# Sequential variation of an antibody Fv against an XRE-family regulator

A proline sits at the centre of this site, just after two leucines and just before a glutamate, so that a greasy patch of the target ends abruptly in negative charge. The target is an XRE family transcriptional regulator from Desulfovibrionaceae, and the binder is an antibody Fv with a heavy-chain and a light-chain variable domain. All structures and binding outcomes here are computed estimates, and only experiment could confirm them.

Target sequence: MEEKILCPFGEVLRHARKERGLTQYRLAKMVKRNPRYISMLEHNKREPQLSTVLMLARAMGMDVGELVRNVDALLPEDWAKPDEEDIRPKKAGRPKKNTTQKS

Starting binder, heavy chain then light chain: VH: QVQLVQSGAEVKETGESLNISCKVSGNSSSRYIISWVRQMPGNGLEWMGRIYLSDSETNYRPSFQGHVTISADKSTSTAYLQWRSLKASDTAMYYCARNQVRRLSGESRGLNFDIWGQGTMVTVSS VL: EIVMTQSPLTLPVTPGAPASISCRSSQSLLNSYGFNLLDWYLQKPGQSPQLLIYLAWARASGVPDRFSGSGSGTDFTLKISRVEAEDVGVYYCMQNLEGHDFGQGTRLEIK

Computed backbone of the complex, before any changes:
Amino acid sequence: MEEKILCPFGEVLRHARKERGLTQYRLAKMVKRNPRYISMLEHNKREPQLSTVLMLARAMGMDVGELVRNVDALLPEDWAKPDEEDIRPKKAGRPKKNTTQKS
Amino acid sequence: QVQLVQSGAEVKETGESLNISCKVSGNSSSRYIISWVRQMPGNGLEWMGRIYLSDSETNYRPSFQGHVTISADKSTSTAYLQWRSLKASDTAMYYCARNQVRRLSGESRGLNFDIWGQGTMVTVSS
Amino acid sequence: EIVMTQSPLTLPVTPGAPASISCRSSQSLLNSYGFNLLDWYLQKPGQSPQLLIYLAWARASGVPDRFSGSGSGTDFTLKISRVEAEDVGVYYCMQNLEGHDFGQGTRLEIK
């Protein structure tokens, strides 16, 4: 059985909304949607289309790049990656040991 | 799904050697980073060090460097914590935990402990 | 090493009441990319620790929404909006900027 890998947009949306003092109701009004829709997004019941991500960022007065970067930060590094052993170049990302004693 | 399964409780005497294990079971990956965390009786948590299962690179908390050895067997996805000569002060609960790797604007870091083993109680009598 | 200081060390709470736990670090946990490298863990009696919050505010999978994290730099807060009996245990903050250092723990108790 193949499990669908979902991105954690909901947790990022909830955080961004609360940081700006917005209720789900208020945000839904700003984007002309039902508050249940915002709740569904925040609980990861539905993944947003790109247009929805842009609309929410603008409603919140938030840089859309920052919104997306926060989603990316919540993902494991190996999320949805193809098998890199078949095509991977020789240098894999890792903090350099000699410049930092800890990672 | 993925679990960290630790070896059983140990009762030892001072001066004895000890090797305890932490096996990654389930749909495991050789990319895991495994940390060891000590909890002395009645006390809080203390990170000891970590190992990258892929290449056995290790990083120690300085206070533990030279006092324990962290190692791994990539073929069995197992990390180990070893003492050459136990002291009474080594009496503690020892946990292994997986560092979740995350990409923070292009830099990969071993971060939060999202999966923990059940713990291995080590008792060292004098 | 980064010193992590929690307060209070013991927190008796009436069931259904809110709870707030403070964590302060000896240096900023904000990395050069703007992320606060701080986690919250709960160790229930007789159990292994479990992750609650990472990156100061992100809830781990399966963590109820009554748990929330906030703060930046050196000052962080874990809040429980309505404490339940299952929330009893010791709460630890942990920094991830340079190695890992835990706070001394906050024991949450039901009154």

Numbering runs sequentially along each chain and follows no antibody scheme. The target surface combines Glu11, Val12, Arg14 and His15 with the stretch from Arg69 to Glu77. In the starting model, light-chain Trp57 packs against target Glu11, Val12, His15 and Leu74, while light-chain Phe35 and Leu55 cover target Ala73. Heavy-chain Arg102 and Arg103 reach target Leu74 and Glu77, and heavy-chain Tyr52, Asp55 and Glu57 meet target Arg94. This design is the first current lead.

## 1. Light-chain F35E and R59M

The light-chain F35E, R59M variant binds the target far worse than the current lead, probably. In the lead, Phe35 of CDR-L1 packs on target Ala73, and Arg59 of CDR-L2 lies near target Arg14, a like charge. The variant has no reliably modelled interface, so its new contacts cannot be read. Replacing an aromatic ring with a charged glutamate beside an alanine plausibly costs packing, but the two mutations are not separated. The lead is unchanged.

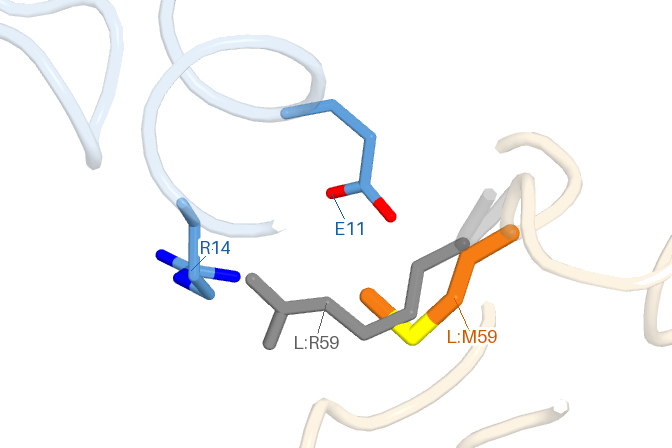
Light-chain R59M near target Glu11 and Arg14, with the old side chain in gray, the new one in orange and the target residues in blue. Only one of the repeated predictions is pictured each time, with dashes for its possible hydrogen bonds; the discussion ignores those that don't recur across predictions.

## 2. Heavy-chain T58I and light-chain F35L

It is binding to the target that is assessed for the heavy-chain T58I, light-chain F35L variant; it is predicted to bind less strongly than the current lead. Thr58, in CDR-H2, has no lasting target contact beforehand, whereas light-chain Phe35 packs on target Ala73. Leucine keeps the hydrophobic character at position 35 but loses the aromatic ring, which may weaken that packing. The variant's placement is too uncertain to test this, and T58I may contribute. Neither mutation is carried forward.

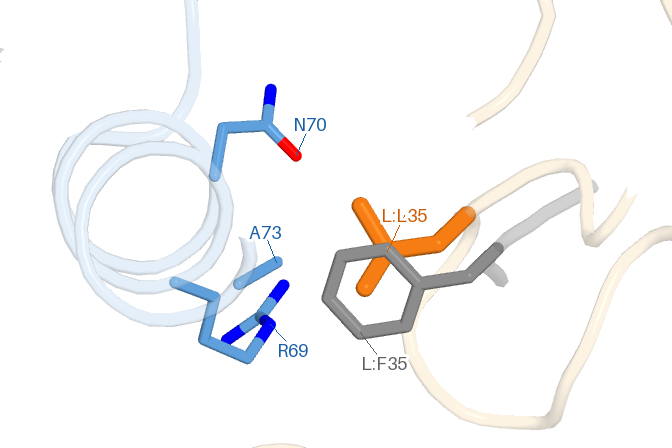
Light-chain F35L near target Arg69, Asn70 and Ala73.

## 3. Light-chain Y54R, A58V and R59S

Following light-chain Y54R, A58V and R59S, predicted binding to the target is sharply reduced relative to the current lead. Framework Tyr54 and CDR-L2 Ala58 both pack on target Leu74 in the lead, and Arg59 sits near target Arg14. A charged arginine is probably a poorer partner for a leucine than a tyrosine ring is. The model offers no trustworthy contacts for the variant, and the three mutations cannot be told apart. The lead stands.

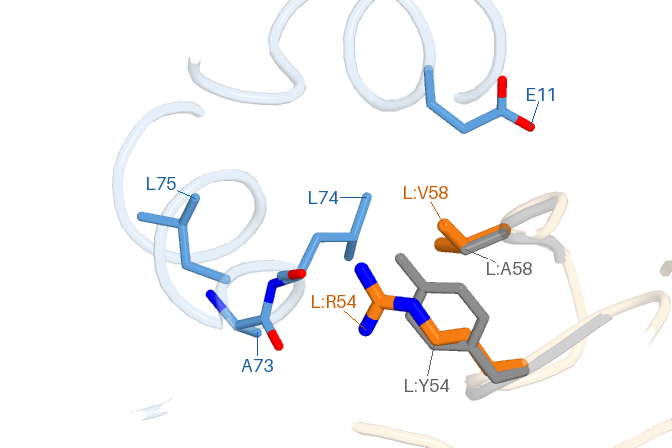
Light-chain Y54R and A58V near target Glu11, Ala73, Leu74 and Leu75, with the variant laid onto the earlier design's pose.

## 4. Heavy-chain D55R and R103L, light-chain E98D

If you make heavy-chain D55R and R103L with light-chain E98D in this binder, predicted binding to the target goes down from that of the current lead. In the lead, Asp55 of CDR-H2 forms a salt bridge with target Arg94, and Arg103 of CDR-H3 forms one with target Glu77. Light-chain Glu98 has no steady partner. The heavy-chain mutations remove the charges behind both salt bridges, a likely reason for the loss, though the variant's own interface is unresolved. The lead is retained.

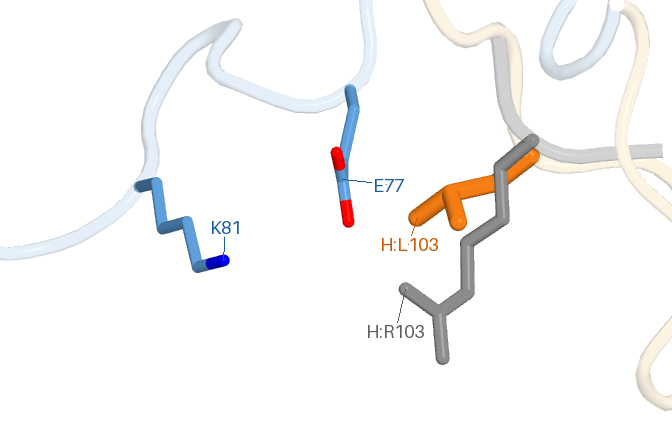
Heavy-chain R103L near target Glu77 and Lys81.

## 5. Heavy-chain E57W, Q100M and R102F

Heavy-chain E57W, Q100M and R102F on the target: probable impairment against the current lead. Glu57 of CDR-H2 packs on target Arg94 and forms a salt bridge with it. In CDR-H3, Gln100 makes only marginal contact with target Pro76, while the Arg102 side chain hydrogen-bonds to the backbone of target Leu74. Tryptophan and phenylalanine cannot replace the lost charges, which may matter here. No dependable pose shows what the new side chains do, and the shares of the three remain unknown. The lead does not change.

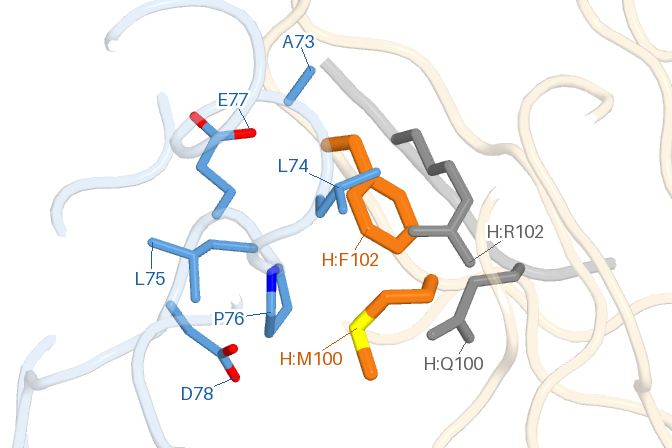
Heavy-chain R102F and Q100M near target Ala73, Leu74, Leu75, Pro76, Glu77 and Asp78.

## 6. Heavy-chain N59Y and Q100R

The heavy-chain N59Y, Q100R variant binds the target far worse than the current lead, probably. Both original residues are peripheral: Asn59 of CDR-H2 grazes target Gln101, and Gln100 of CDR-H3 grazes target Pro76. Such slight contacts do not explain so large a predicted loss. Both replacements are bulkier, so crowding is possible, but the variant's interface is not modelled with enough confidence to show it. The lead keeps Asn59 and Gln100.

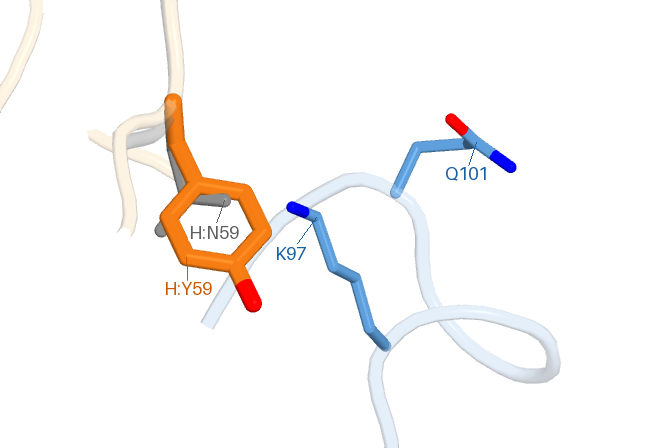
Heavy-chain N59Y near target Lys97 and Gln101, with the variant laid onto the earlier design's pose.

## 7. Heavy-chain S29R and Y52Q

It is binding to the target that is assessed for the heavy-chain S29R, Y52Q variant; it is predicted to bind more strongly than the current lead. Ser29 of CDR-H1 has no steady contact, but Arg29 forms a salt bridge with target Asp83, an attraction of opposite charges that may help. Tyr52 of CDR-H2 packs on target Arg94, and Gln52 gives that up.

The whole pose also shifts. Light-chain Tyr54 gains a hydrogen bond to the backbone of target Leu74, while heavy-chain Arg103 loses its salt bridge with target Glu77. The benefit therefore cannot be assigned to either mutation. Both are carried forward in the new lead.

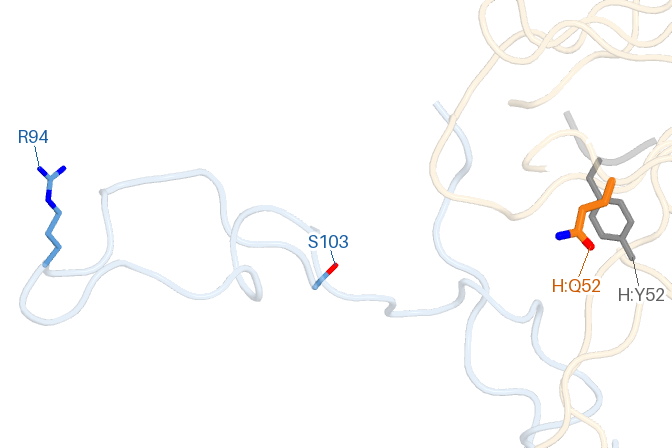
Heavy-chain Y52Q near target Arg94 and Ser103.

## 8. Heavy-chain D55N and V101L, light-chain F35Y

Following heavy-chain D55N and V101L with light-chain F35Y, predicted binding to the target is enhanced over the current lead. Asp55 has already lost its partner in the shifted pose, and Asn55 finds none. Leu101 of CDR-H3 keeps both the backbone hydrogen bond and the packing that Val101 makes with target Glu77.

Light-chain Tyr35 still packs on target Ala73, and its side chain adds hydrogen bonds to target Asn70 and to the backbone of target Arg69. A ring with a polar hydroxyl suits this mixed surroundings, a plausible source of the gain. Elsewhere, heavy-chain Ser108 gains a hydrogen bond to target Glu77 and Arg102 loses one to the backbone of target Ala73. The mutations are not isolated; all three enter the new lead.

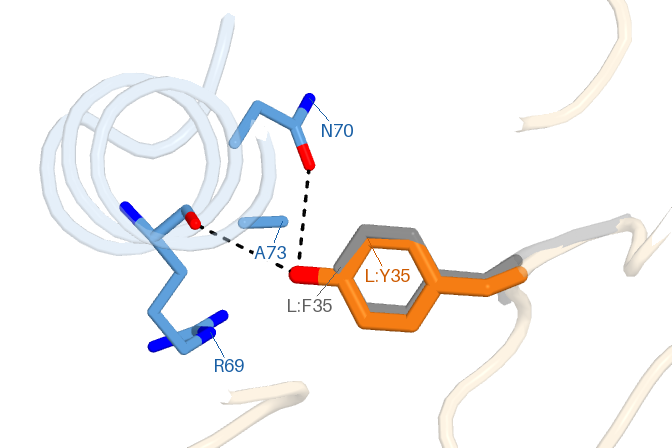
Light-chain F35Y near target Arg69, Asn70 and Ala73.

## 9. Heavy-chain R103S, light-chain Y35Q and R59N

If you make heavy-chain R103S with light-chain Y35Q and R59N in this binder, predicted binding to the target goes down steeply from that of the current lead. Ser103 only grazes target Asp72 and Glu77, where Arg103 packs on Glu77. Gln35 keeps the hydrogen bond to target Asn70 but loses the packing on Ala73 and the bond to the Arg69 backbone. Asn59 abandons the salt bridge, packing and backbone hydrogen bond that Arg59 makes with target Glu11.

Light-chain Tyr33 newly packs on target Arg69, apparently too little to compensate. Lost charge and lost aromatic surface both fit the result, without a way to rank them. The lead is kept.

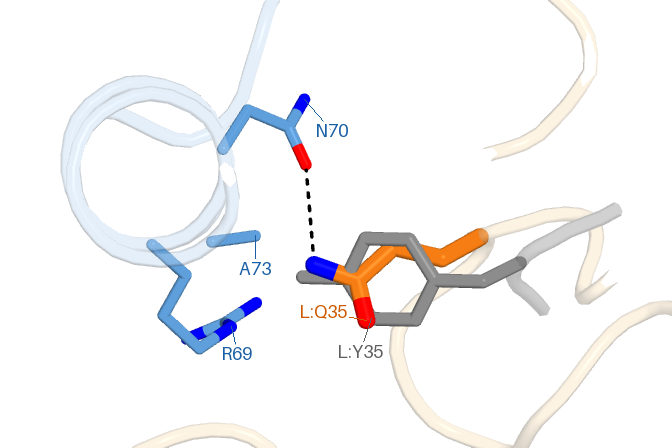
Light-chain Y35Q near target Arg69, Asn70 and Ala73.

## 10. Heavy-chain R31E and light-chain R59K

Heavy-chain R31E with light-chain R59K on the target: probable impairment against the current lead. Arg31 of CDR-H1 forms a salt bridge with target Glu77 while lying near the like-charged Lys81; Glu31 pairs with Lys81 instead. Lys59 keeps the positive charge of Arg59 yet makes no steady contact with target Glu11.

Heavy-chain Arg103 recovers a salt bridge with target Glu77 and Arg102 a hydrogen bond to the Ala73 backbone, while Ser30 loses one to target Asp78. The lost hold on Glu11 may outweigh these gains, but the pair of mutations leaves this open. The lead retains both arginines.

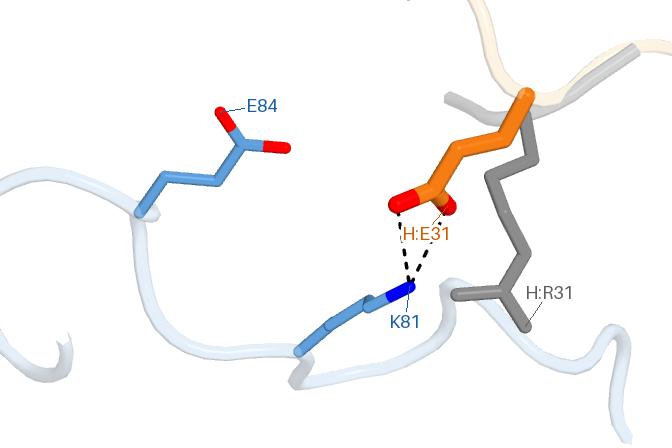
Heavy-chain R31E near target Lys81 and Glu84, with the old binder laid onto the new pose.

## 11. Heavy-chain R102L and R103Y, light-chain W57L

The heavy-chain R102L, R103Y, light-chain W57L variant binds the target far worse than the current lead, probably. Arg102 hydrogen-bonds to the backbone of target Leu74, and Arg103 packs on target Glu77. Trp57 spans target Glu11, Val12, His15 and Leu74, with a hydrogen bond to His15. Leucine is smaller than tryptophan and cannot make that bond, so a loss is unsurprising, but two arginines vanish as well. The variant has no settled pose to divide the blame. The lead remains.

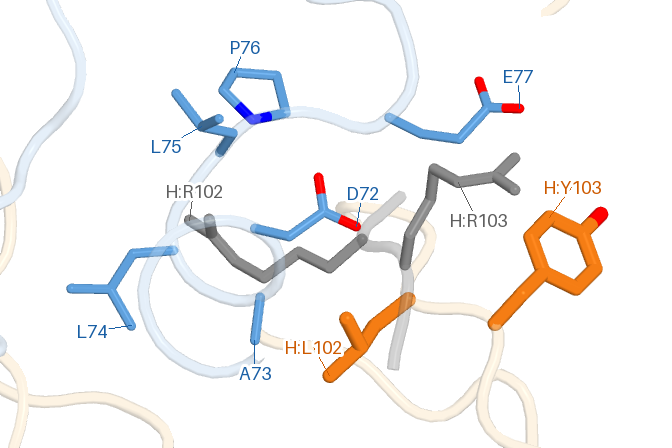
Heavy-chain R103Y and R102L near target Asp72, Ala73, Leu74, Leu75, Pro76 and Glu77, with the variant laid onto the earlier design's pose.

## 12. Light-chain Y54Q

It is binding to the target that is assessed for the light-chain Y54Q variant; it is predicted to bind less strongly than the current lead. Tyr54 both packs on target Leu74 and hydrogen-bonds to its backbone. Gln54 keeps some packing but not the bond, and light-chain Leu55 drops its contact with target Ala73. Heavy-chain Arg102 now packs on target Leu75. As the only mutation, Y54Q accounts for the decline, probably because glutamine lacks the aromatic ring. Tyr54 stays in the lead.

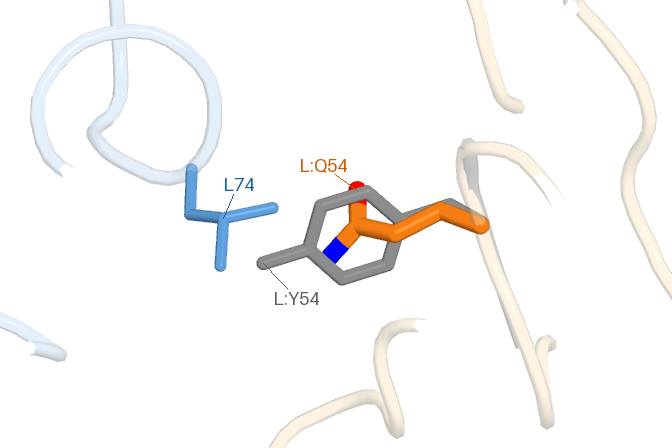
Light-chain Y54Q near target Leu74.

## 13. Heavy-chain N112D

Following heavy-chain N112D, predicted binding to the target is enhanced over the current lead. Position 112 lies in CDR-H3, yet neither asparagine nor aspartate has a steady target contact, and no other contact changes. The mutation adds a negative charge, but the contacts do not explain why that should help. The new lead carries Asp112.

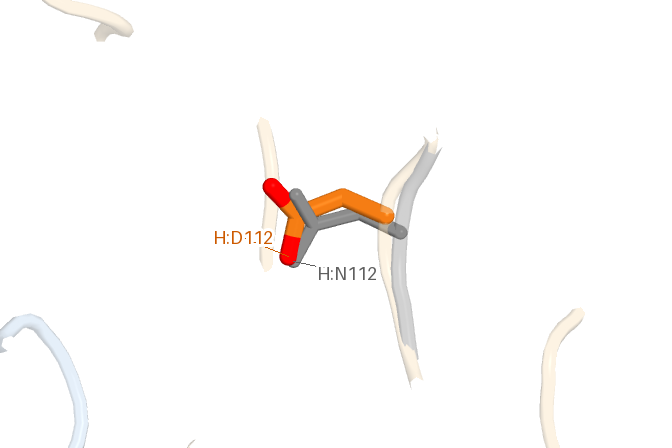
Heavy-chain N112D, with no target residue close enough to be drawn.

## 14. Heavy-chain L53I

If you make heavy-chain L53I in this binder, predicted binding to the target stays about level with that of the current lead. Leu53 of CDR-H2 touches nothing steadily, and neither does Ile53. The two side chains are similar in size and hydrophobicity, consistent with a negligible effect. The salt bridge between heavy-chain Arg29 and target Asp83 reappears, without a clear predicted benefit. The lead keeps Leu53.

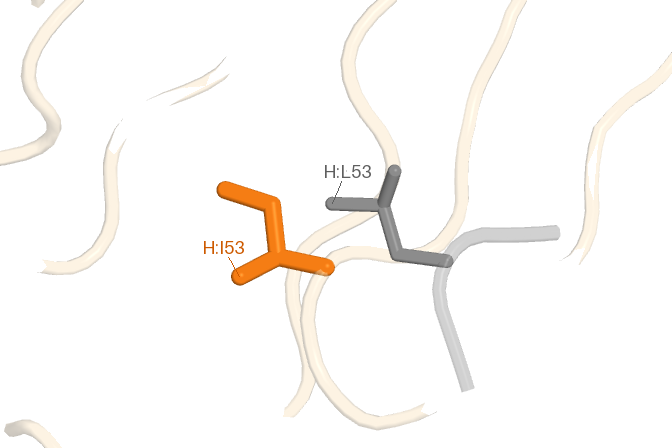
Heavy-chain L53I, with no target residue close enough to be drawn.

## 15. Heavy-chain R103E

Heavy-chain R103E on the target: probable severe impairment against the current lead. Arg103 packs on target Glu77, its positive charge beside a negative one. Glu103 still packs there, but now sets like charge against like. Since this is the only mutation, the large predicted loss belongs to it, and repulsion is the likely reason. The lead keeps Arg103.

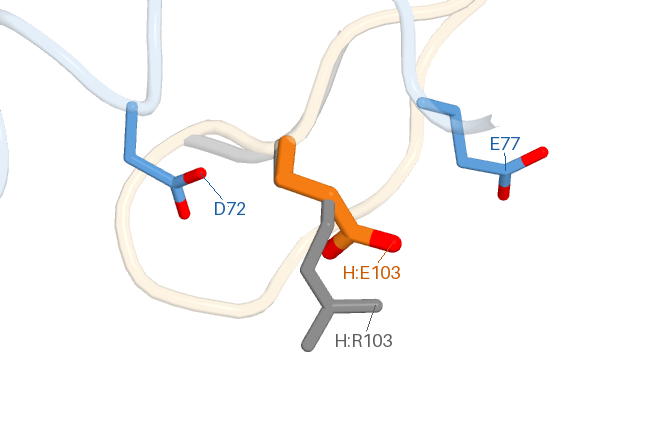
Heavy-chain R103E near target Asp72 and Glu77.

## The final lead and what the target wants

The best design overall is the N112D variant, which carries heavy-chain S29R, Y52Q, D55N, V101L and N112D with light-chain F35Y. It is predicted to bind far better than the starting design, through an interface modelled with moderate confidence.

Final binder, heavy chain then light chain: VH: QVQLVQSGAEVKETGESLNISCKVSGNSRSRYIISWVRQMPGNGLEWMGRIQLSNSETNYRPSFQGHVTISADKSTSTAYLQWRSLKASDTAMYYCARNQLRRLSGESRGLDFDIWGQGTMVTVSS VL: EIVMTQSPLTLPVTPGAPASISCRSSQSLLNSYGYNLLDWYLQKPGQSPQLLIYLAWARASGVPDRFSGSGSGTDFTLKISRVEAEDVGVYYCMQNLEGHDFGQGTRLEIK

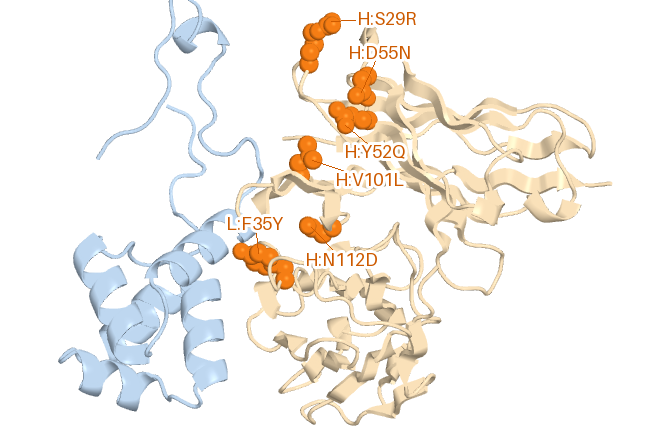
The whole final complex, with the target in pale blue, the binder in pale orange and the side chains that differ from the start as orange spheres.

The predictions favor a binder that covers target Ala73 and Leu74 with aromatic and hydrophobic side chains and meets target Glu77 with positive charge. The clearest lessons come from mutations made alone. Heavy-chain position 103 needs arginine rather than glutamate, and the leucine, serine and tyrosine variants, though combined with other changes, agree. Light-chain position 54 favors tyrosine over glutamine.

Other lessons are more tentative. Light-chain position 35 seems to want an aromatic ring with a polar group: tyrosine appears in an improved variant, while glutamate, leucine and glutamine appear only in weaker ones. Light-chain Arg59 seems best left alone, since even lysine loses contact with target Glu11. Light-chain Trp57 and heavy-chain Arg102 also look worth keeping, although neither is tested in isolation.

Contacts with target Arg94 appear dispensable, because the final lead has none. What to avoid is negative charge facing Glu77 and the loss of aromatic surface over Ala73 and Leu74. The gain from N112D is a reminder that some predicted effects have no visible cause at the interface.